# Mutating a minibinder against a Caulobacter flavus DUF6894 protein

The binder covers a helix, part of a strand and a long acidic loop on its target, the DUF6894 domain-containing protein from Caulobacter flavus. The helix and strand present a hydrophobic patch bordered by charged side chains.

Target sequence: MCSRLSQELRVALYFFHTETADSLADEDGVELPSCIAACEMAIKVAGELMRDGASTFWATRPWKVTVTDGKGLILLEIEICGYAAPAFPH

The starting design is a helical minibinder of 90 residues that meets this surface mainly through its fourth helix.

Starting sequence: SRLEEMRRQLEALRRKLAVLRRMLEKMEAGESIESALSEADEDLARFLRALPEDFMKAYVRFRIRLGEKRIERLEEKIRRAEEEERRRRQ

Predicted complex (target, then binder):
Amino acid sequence: MCSRLSQELRVALYFFHTETADSLADEDGVELPSCIAACEMAIKVAGELMRDGASTFWATRPWKVTVTDGKGLILLEIEICGYAAPAFPH
Amino acid sequence: SRLEEMRRQLEALRRKLAVLRRMLEKMEAGESIESALSEADEDLARFLRALPEDFMKAYVRFRIRLGEKRIERLEEKIRRAEEEERRRRQ
């Protein structure tokens, strides 16, 4: 990730793409003051998706939140996955 | 049933979207940050307090856009499931 000073001075447009049961591209973007803010926003988006989609997660995993810049360069990805252990009754 | 679960999810998404819209209306009307945040749950309010006001609006606008797209996709799935149910009854 960028240095703290660099990140705090870099207001930019960030795009938040989500892949769950549906793939939803962010065509508009979000203007944020730093890469740190974009990273935290990605975490919050992931958390909201998990809260809303608990009943569908196991059938549709893995889920992804991908943050890109205006040129489409991937800046970060969060992949959410889970695995049942052999002891799981199904 | 799966159809009933999808309907419950739709209503939950609509309620969340309504909250987000009220928050944005308050922010755009120039109401205090605490007045706008009174609509949010504790976790969302805590996250938003850490952002400058302009970026708070950007996050809320993104959440509204995401919610609208998710509702549209779920409404399509529900309509499809309802049509399948009617065909099975014929």

Structures and outcomes here are all computed, so each verdict reflects a predicted interface and no measured affinity. Each candidate makes a mutation in the binder and is compared with the running best, on which it is built.

## 1. F62V

F62, on helix 4, nestles among target F16, D26, V30, M41 and V45. Changing it to valine is predicted to weaken binding sharply. The candidate cannot be placed reliably on the target, probably because valine is too short to fill this largely hydrophobic pocket.

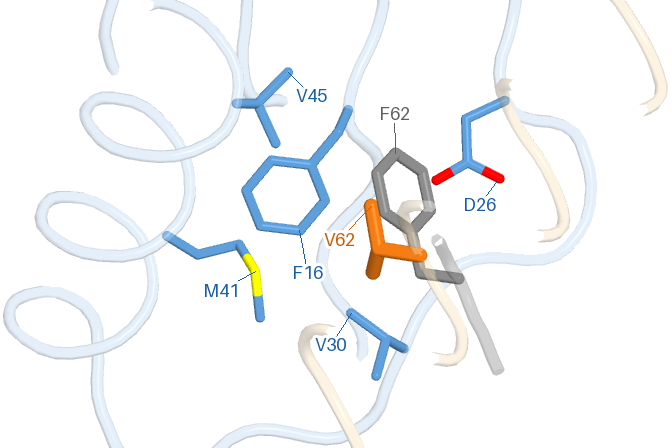
F62V, with the old side chain in gray, the new one in orange, and target F16, D26, V30, M41 and V45 in blue. Dashes in these pictures mark polar contacts in a single prediction; the text follows the consensus of the predictions, so the two can differ.

## 2. R73Y

Farther along helix 4, R73 lies against target D22 and L24 and forms a salt bridge with D22. The tyrosine candidate scores below the running best. Its placement is uncertain, but a flexible, positive side chain may suit this acidic loop better than a rigid, neutral ring.

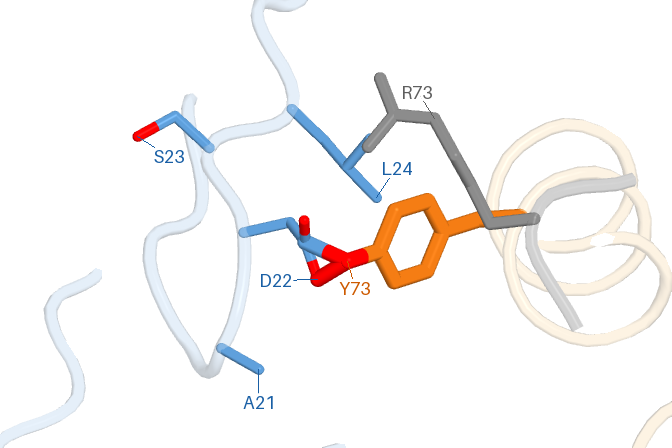
R73Y beside target A21, D22, S23 and L24.

## 3. F55E

F55, early in helix 4, touches target V11, E31, L32 and P33. With glutamate, predicted binding is greatly improved, and F55E becomes the running best.

E55 keeps only the contact with target P33. Elsewhere, binder Y59 reaches target K44, binder L66 meets target T18, and binder R63 gains a salt bridge to target D52. Binder Q9, F47 and R70 lose contacts with target S55, E40 and D52, respectively. Trading the ring for a polar side chain may let the helix settle more favorably.

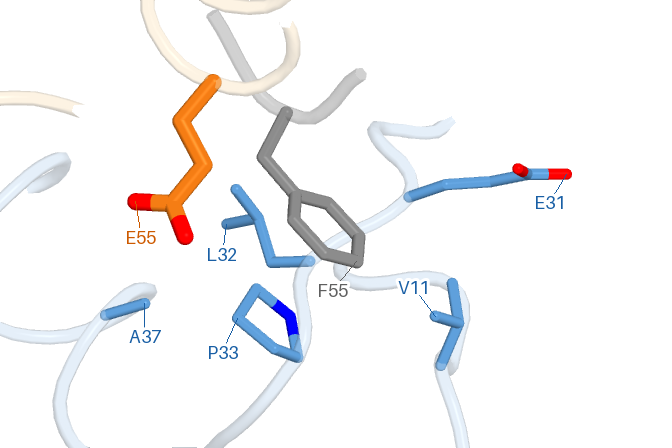
F55E near target V11, E31, L32 and P33.

## 4. F47W

In the running best, F47 on helix 3 rests against target K44. Tryptophan is predicted to strengthen binding, making F47W/F55E the running best. W47 touches target M41 as well as K44, and binder K16 no longer sits near the like charge of target R51. The broader ring plausibly covers more nonpolar surface on the target helix.

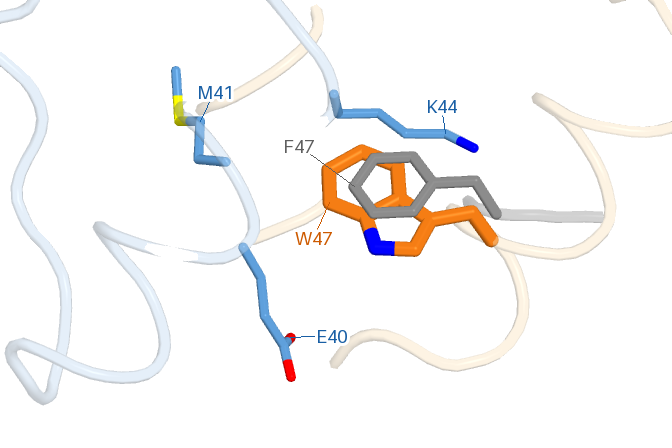
F47W with target E40, M41 and K44.

## 5. R65L

R65, on helix 4, forms salt bridges with target D26 and D28 and a hydrogen bond to the backbone of target G29. Leucine scores far below the running best. No dependable model of the complex emerges, likely because leucine offers the acidic loop neither a charge nor a side-chain hydrogen bond.

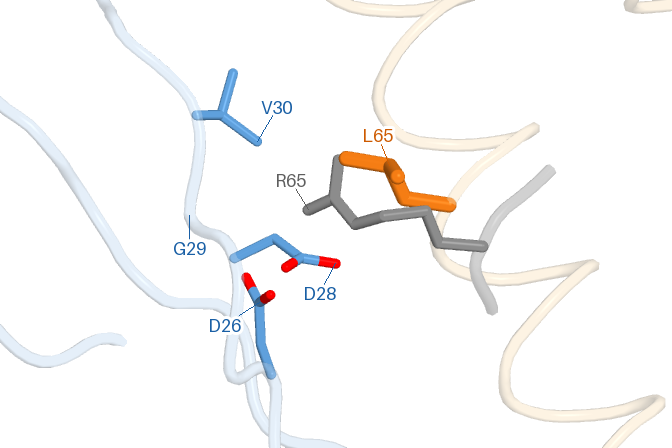
R65L beside target D26, D28, G29 and V30.

## 6. R63P

R63 sits within helix 4 and pairs its charge with target E48 and D52. Proline greatly reduces predicted binding and leaves the binder's position unresolved. It removes the charge and tends to disrupt helices, and either effect could be responsible.

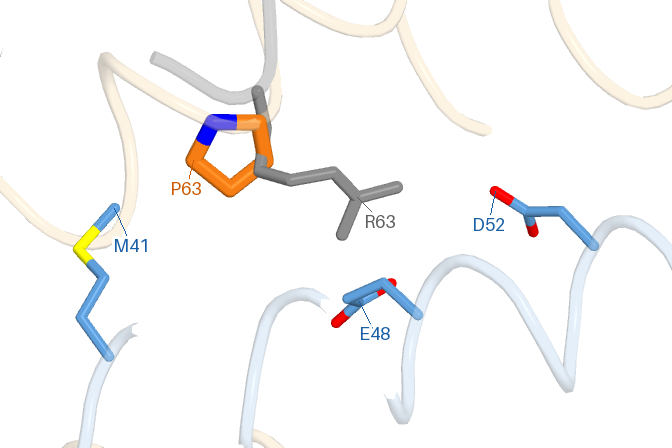
R63P with target M41, E48 and D52.

## 7. L66Y

L66, midway along helix 4, contacts T18 on the target strand. Tyrosine here is predicted to weaken binding substantially. Yet Y66 hydrogen-bonds to target T18 and touches target L24 and L49, while binder R73 gains a hydrogen bond to the backbone of target S23. These contacts do not explain the loss, though fitting a larger, more polar group here may carry a cost.

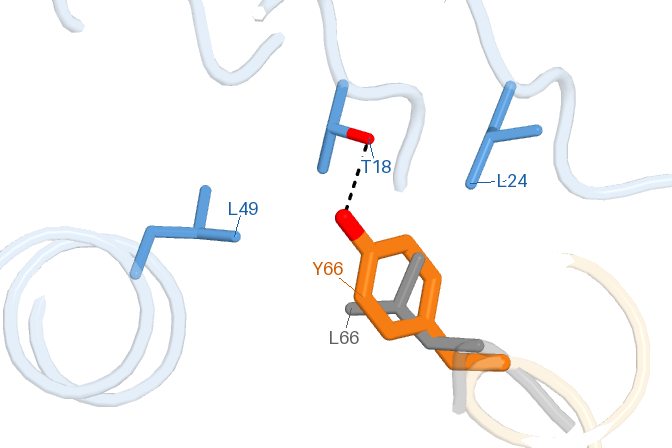
L66Y among target T18, L24 and L49.

## 8. R73K

Lysine replaces the arginine that lies along target D22 and L24 and forms a salt bridge with D22. Predicted binding is essentially unchanged, and the running best keeps R73. K73 touches both residues without the salt bridge. Taken with R73Y, this suggests that a long, positive side chain matters more than that particular pairing.

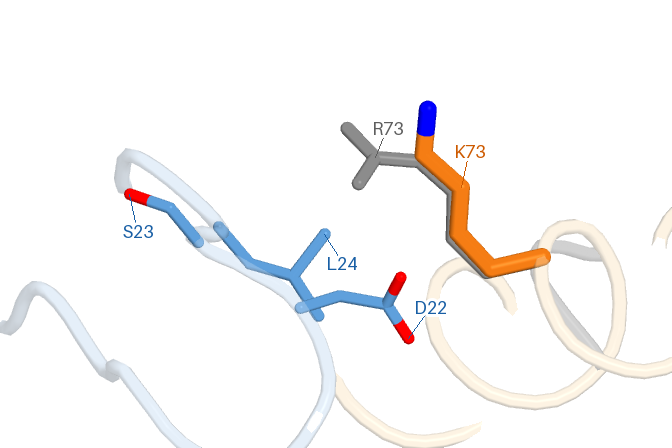
R73K next to target D22, S23 and L24.

## 9. R65F

Phenylalanine takes the place of R65, which engages target D26, D28 and the G29 backbone. Predicted binding falls steeply, and the docking is too uncertain to assign contacts. Since a large ring fares poorly just as leucine does, this site probably needs polar interactions that bulk cannot replace.

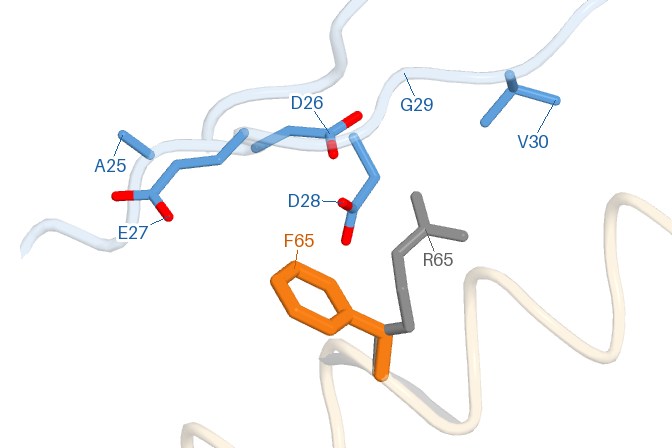
R65F laid onto the earlier design's pose, beside the target loop from A25 to V30.

## 10. L20F

L20, on helix 1, makes no consistent contact with the target. The phenylalanine candidate scores above the running best, which becomes L20F/F47W/F55E.

F20 has no lasting target contact either. Binder K16 loses its salt bridge to target E48, and binder R63 and L66 no longer press against target E48 and T18, respectively. The contacts leave the gain unexplained; altered packing within the binder is one possibility.

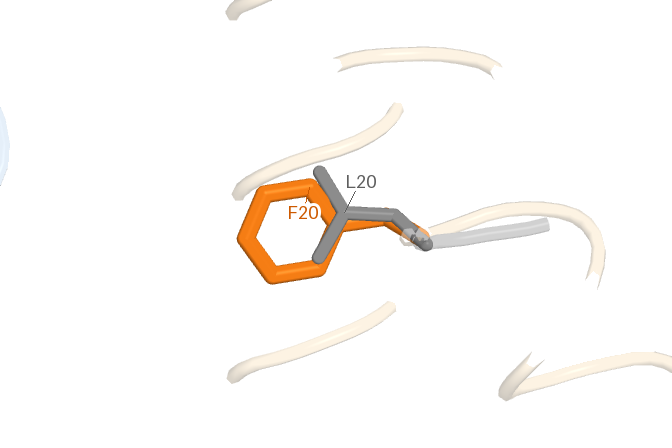
L20F, with no target residue close enough to be drawn.

## 11. K16N

K16, also on helix 1, forms a salt bridge with target D52. Asparagine reduces predicted binding. N16 still reaches D52 through a hydrogen bond, but a neutral amide seems an incomplete substitute for a positive charge facing this acid.

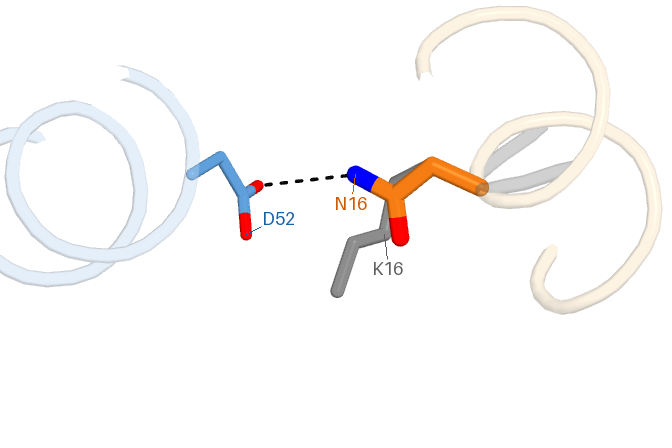
K16N opposite target D52.

## 12. L44F

L44, on helix 3, only grazes target K44 and E48. With phenylalanine, the candidate scores far below the running best. F44 retains just a faint contact with target E48. So small a change hardly accounts for the result, and the ring may instead fit poorly within the binder.

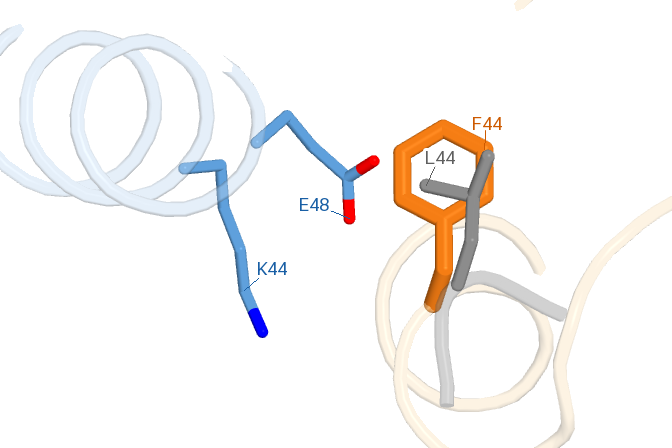
L44F near target K44 and E48.

## 13. Y59L

Y59, on helix 4, lies over target M41 and K44. Leucine is predicted to weaken binding markedly. The binder shifts, and L59 meets target V45 and E48 instead. Binder K16, L44 and W47 gain contacts with target D52, R51 and G47, respectively, while binder Q9 leaves target T56 and binder D41 loses its salt bridge to target R51. The tyrosine ring may help hold the binder in register along the target helix.

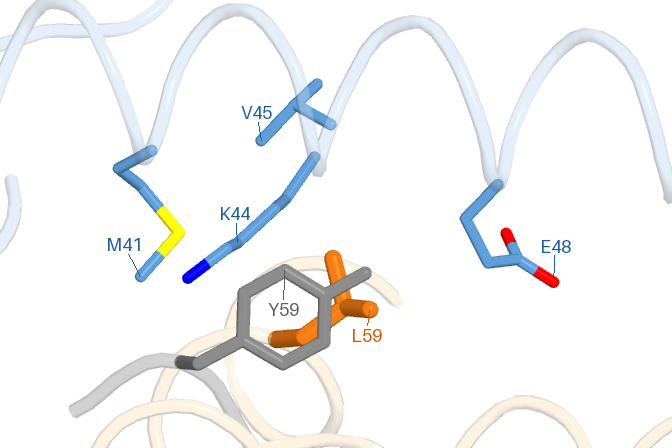
Y59L with target M41, K44, V45 and E48.

## 14. L51I

L51 lies in a binder loop and has no persistent target contact. Its isomer isoleucine greatly reduces predicted binding. I51 touches target K44, which also hydrogen-bonds to the backbone of binder A50, and binder K16 regains its salt bridge to target E48. As with Y59L, however, binder Q9 and D41 lose target T56 and R51. Branching nearer the backbone may reshape the loop at the expense of other parts of the interface.

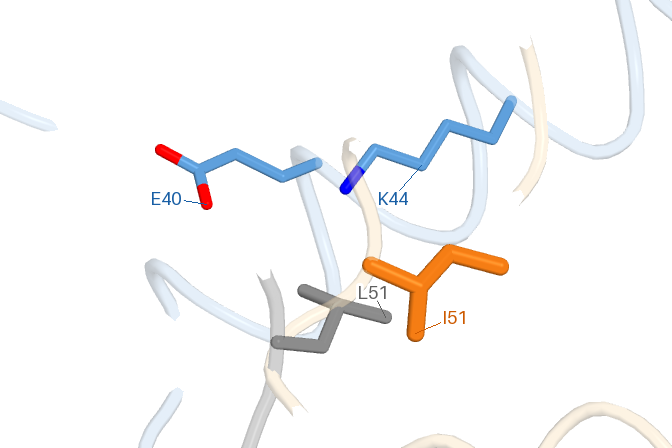
L51I near target E40 and K44.

## 15. F62Y

This mutation adds a hydroxyl to F62, now surrounded by target F16, V30, M41 and V45. The candidate scores about level with the running best and is not carried forward. Y62 keeps these contacts and hydrogen-bonds to the backbone of target F16. The ring appears to be what counts, with the new bond perhaps only repaying the cost of burying a hydroxyl.

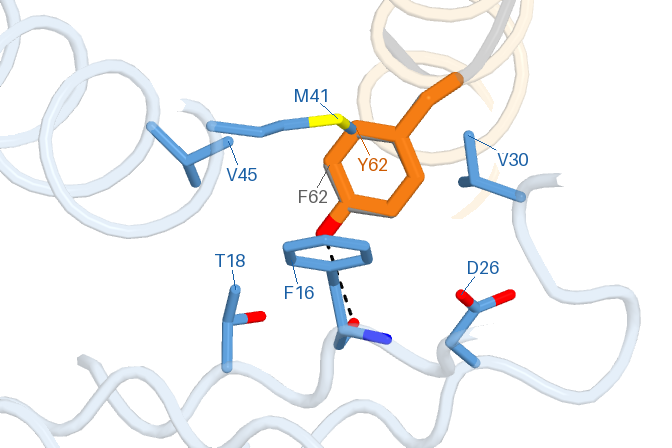
F62Y among target F16, V30, M41 and V45.

## 16. E55Y

Tyrosine replaces E55, whose target contact is P33. Predicted binding is strongly reduced, although Y55 touches target L32 as well as P33. Both aromatic residues tried here contact more of the target than glutamate yet score far below it, suggesting that this edge favors less bulk or a negative charge.

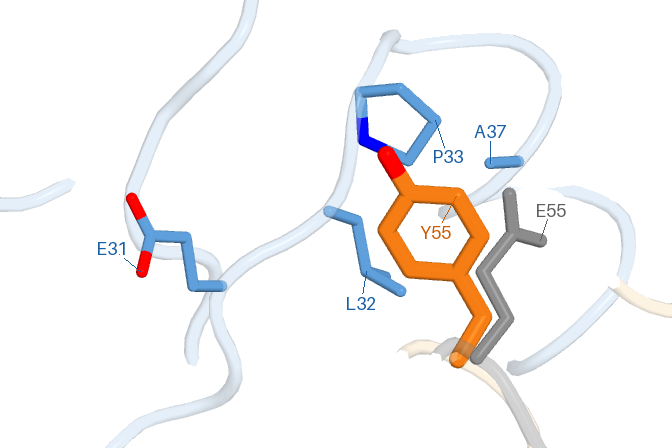
E55Y beside target E31, L32, P33 and A37.

## 17. K77F

K77, late in helix 4, forms a salt bridge with target D22. Phenylalanine is predicted to weaken binding considerably. F77 merely brushes D22, and binder R73 and Q9 lose their contacts with target L24 and T56. Removing the charge pair probably loosens this end of the helix.

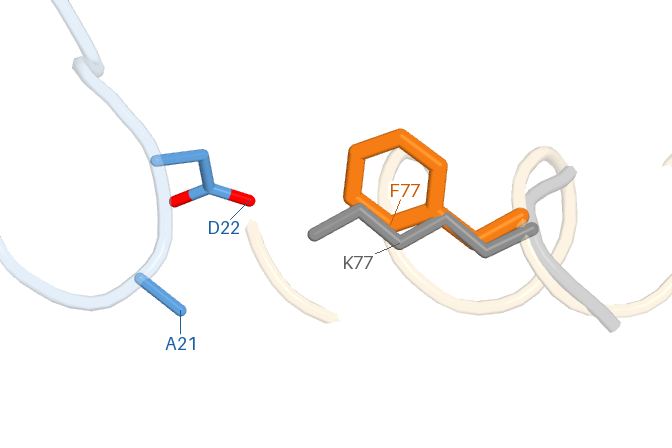
K77F near target A21 and D22.

## 18. L44A

Alanine shortens binder L44, which lightly touches target K44 and E48. The candidate scores below the running best, by a smaller margin than L44F. A44 skims target E48, and binder D41 is no longer close to that like charge. With both a larger and a smaller residue disfavored, leucine may be the size that suits the local packing.

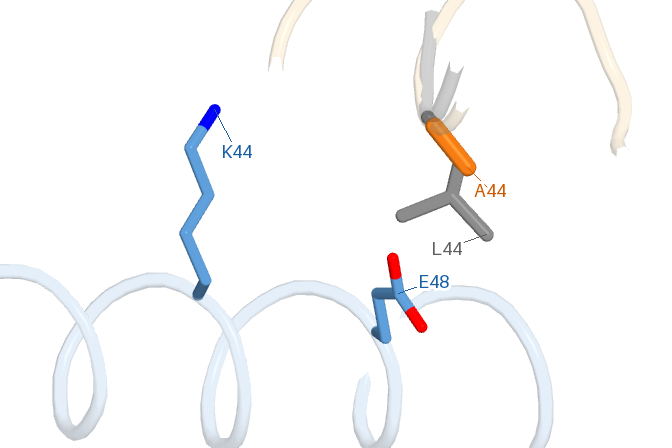
L44A with target K44 and E48.

## 19. R70M

In the running best, R70 on helix 4 makes only glancing contact with target T20, L24 and L49. Methionine leaves predicted binding about the same, so R70 stays. M70 rests against target L49, and the result suggests that charge is dispensable here.

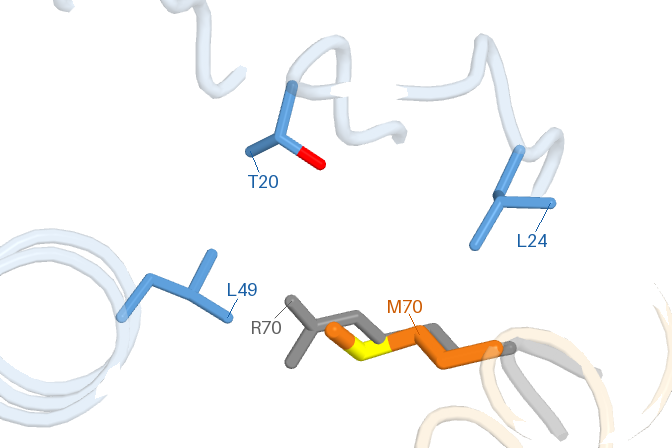
R70M among target T20, L24 and L49.

## The final design

The overall best is L20F/F47W/F55E, which scores far above the starting design and has a confidently predicted interface.

Final sequence: SRLEEMRRQLEALRRKLAVFRRMLEKMEAGESIESALSEADEDLARWLRALPEDEMKAYVRFRIRLGEKRIERLEEKIRRAEEEERRRRQ

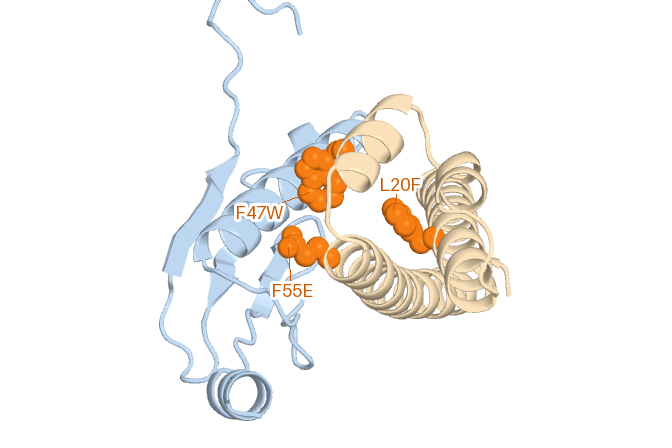
The whole final complex, with the target in pale blue, the binder in pale orange and the L20F/F47W/F55E side chains as orange spheres.

## What this target wants from a binder

The predictions favor aromatic residues over the target's hydrophobic patch: phenylalanine or tyrosine at binder position 62 against target F16, V30, M41 and V45, with binder Y59 and W47 covering target M41 and K44. Around that patch they favor positive side chains facing acids. Binder R65 pairs with target D26 and D28, binder R63 with target E48, binder K16 with target D52, and binder K77 with target D22. Binder position 73 accepts arginine or lysine, and position 70 arginine or methionine.

Elsewhere on the binder, the predictions prefer glutamate at 55, phenylalanine at 20, and leucine at 44, 51 and 66. They disfavor shrinking the rings at 59 and 62, neutralizing the charges that face target acids, putting proline at 63, and placing aromatic rings at 44, 55 or 66, even where a ring adds contacts.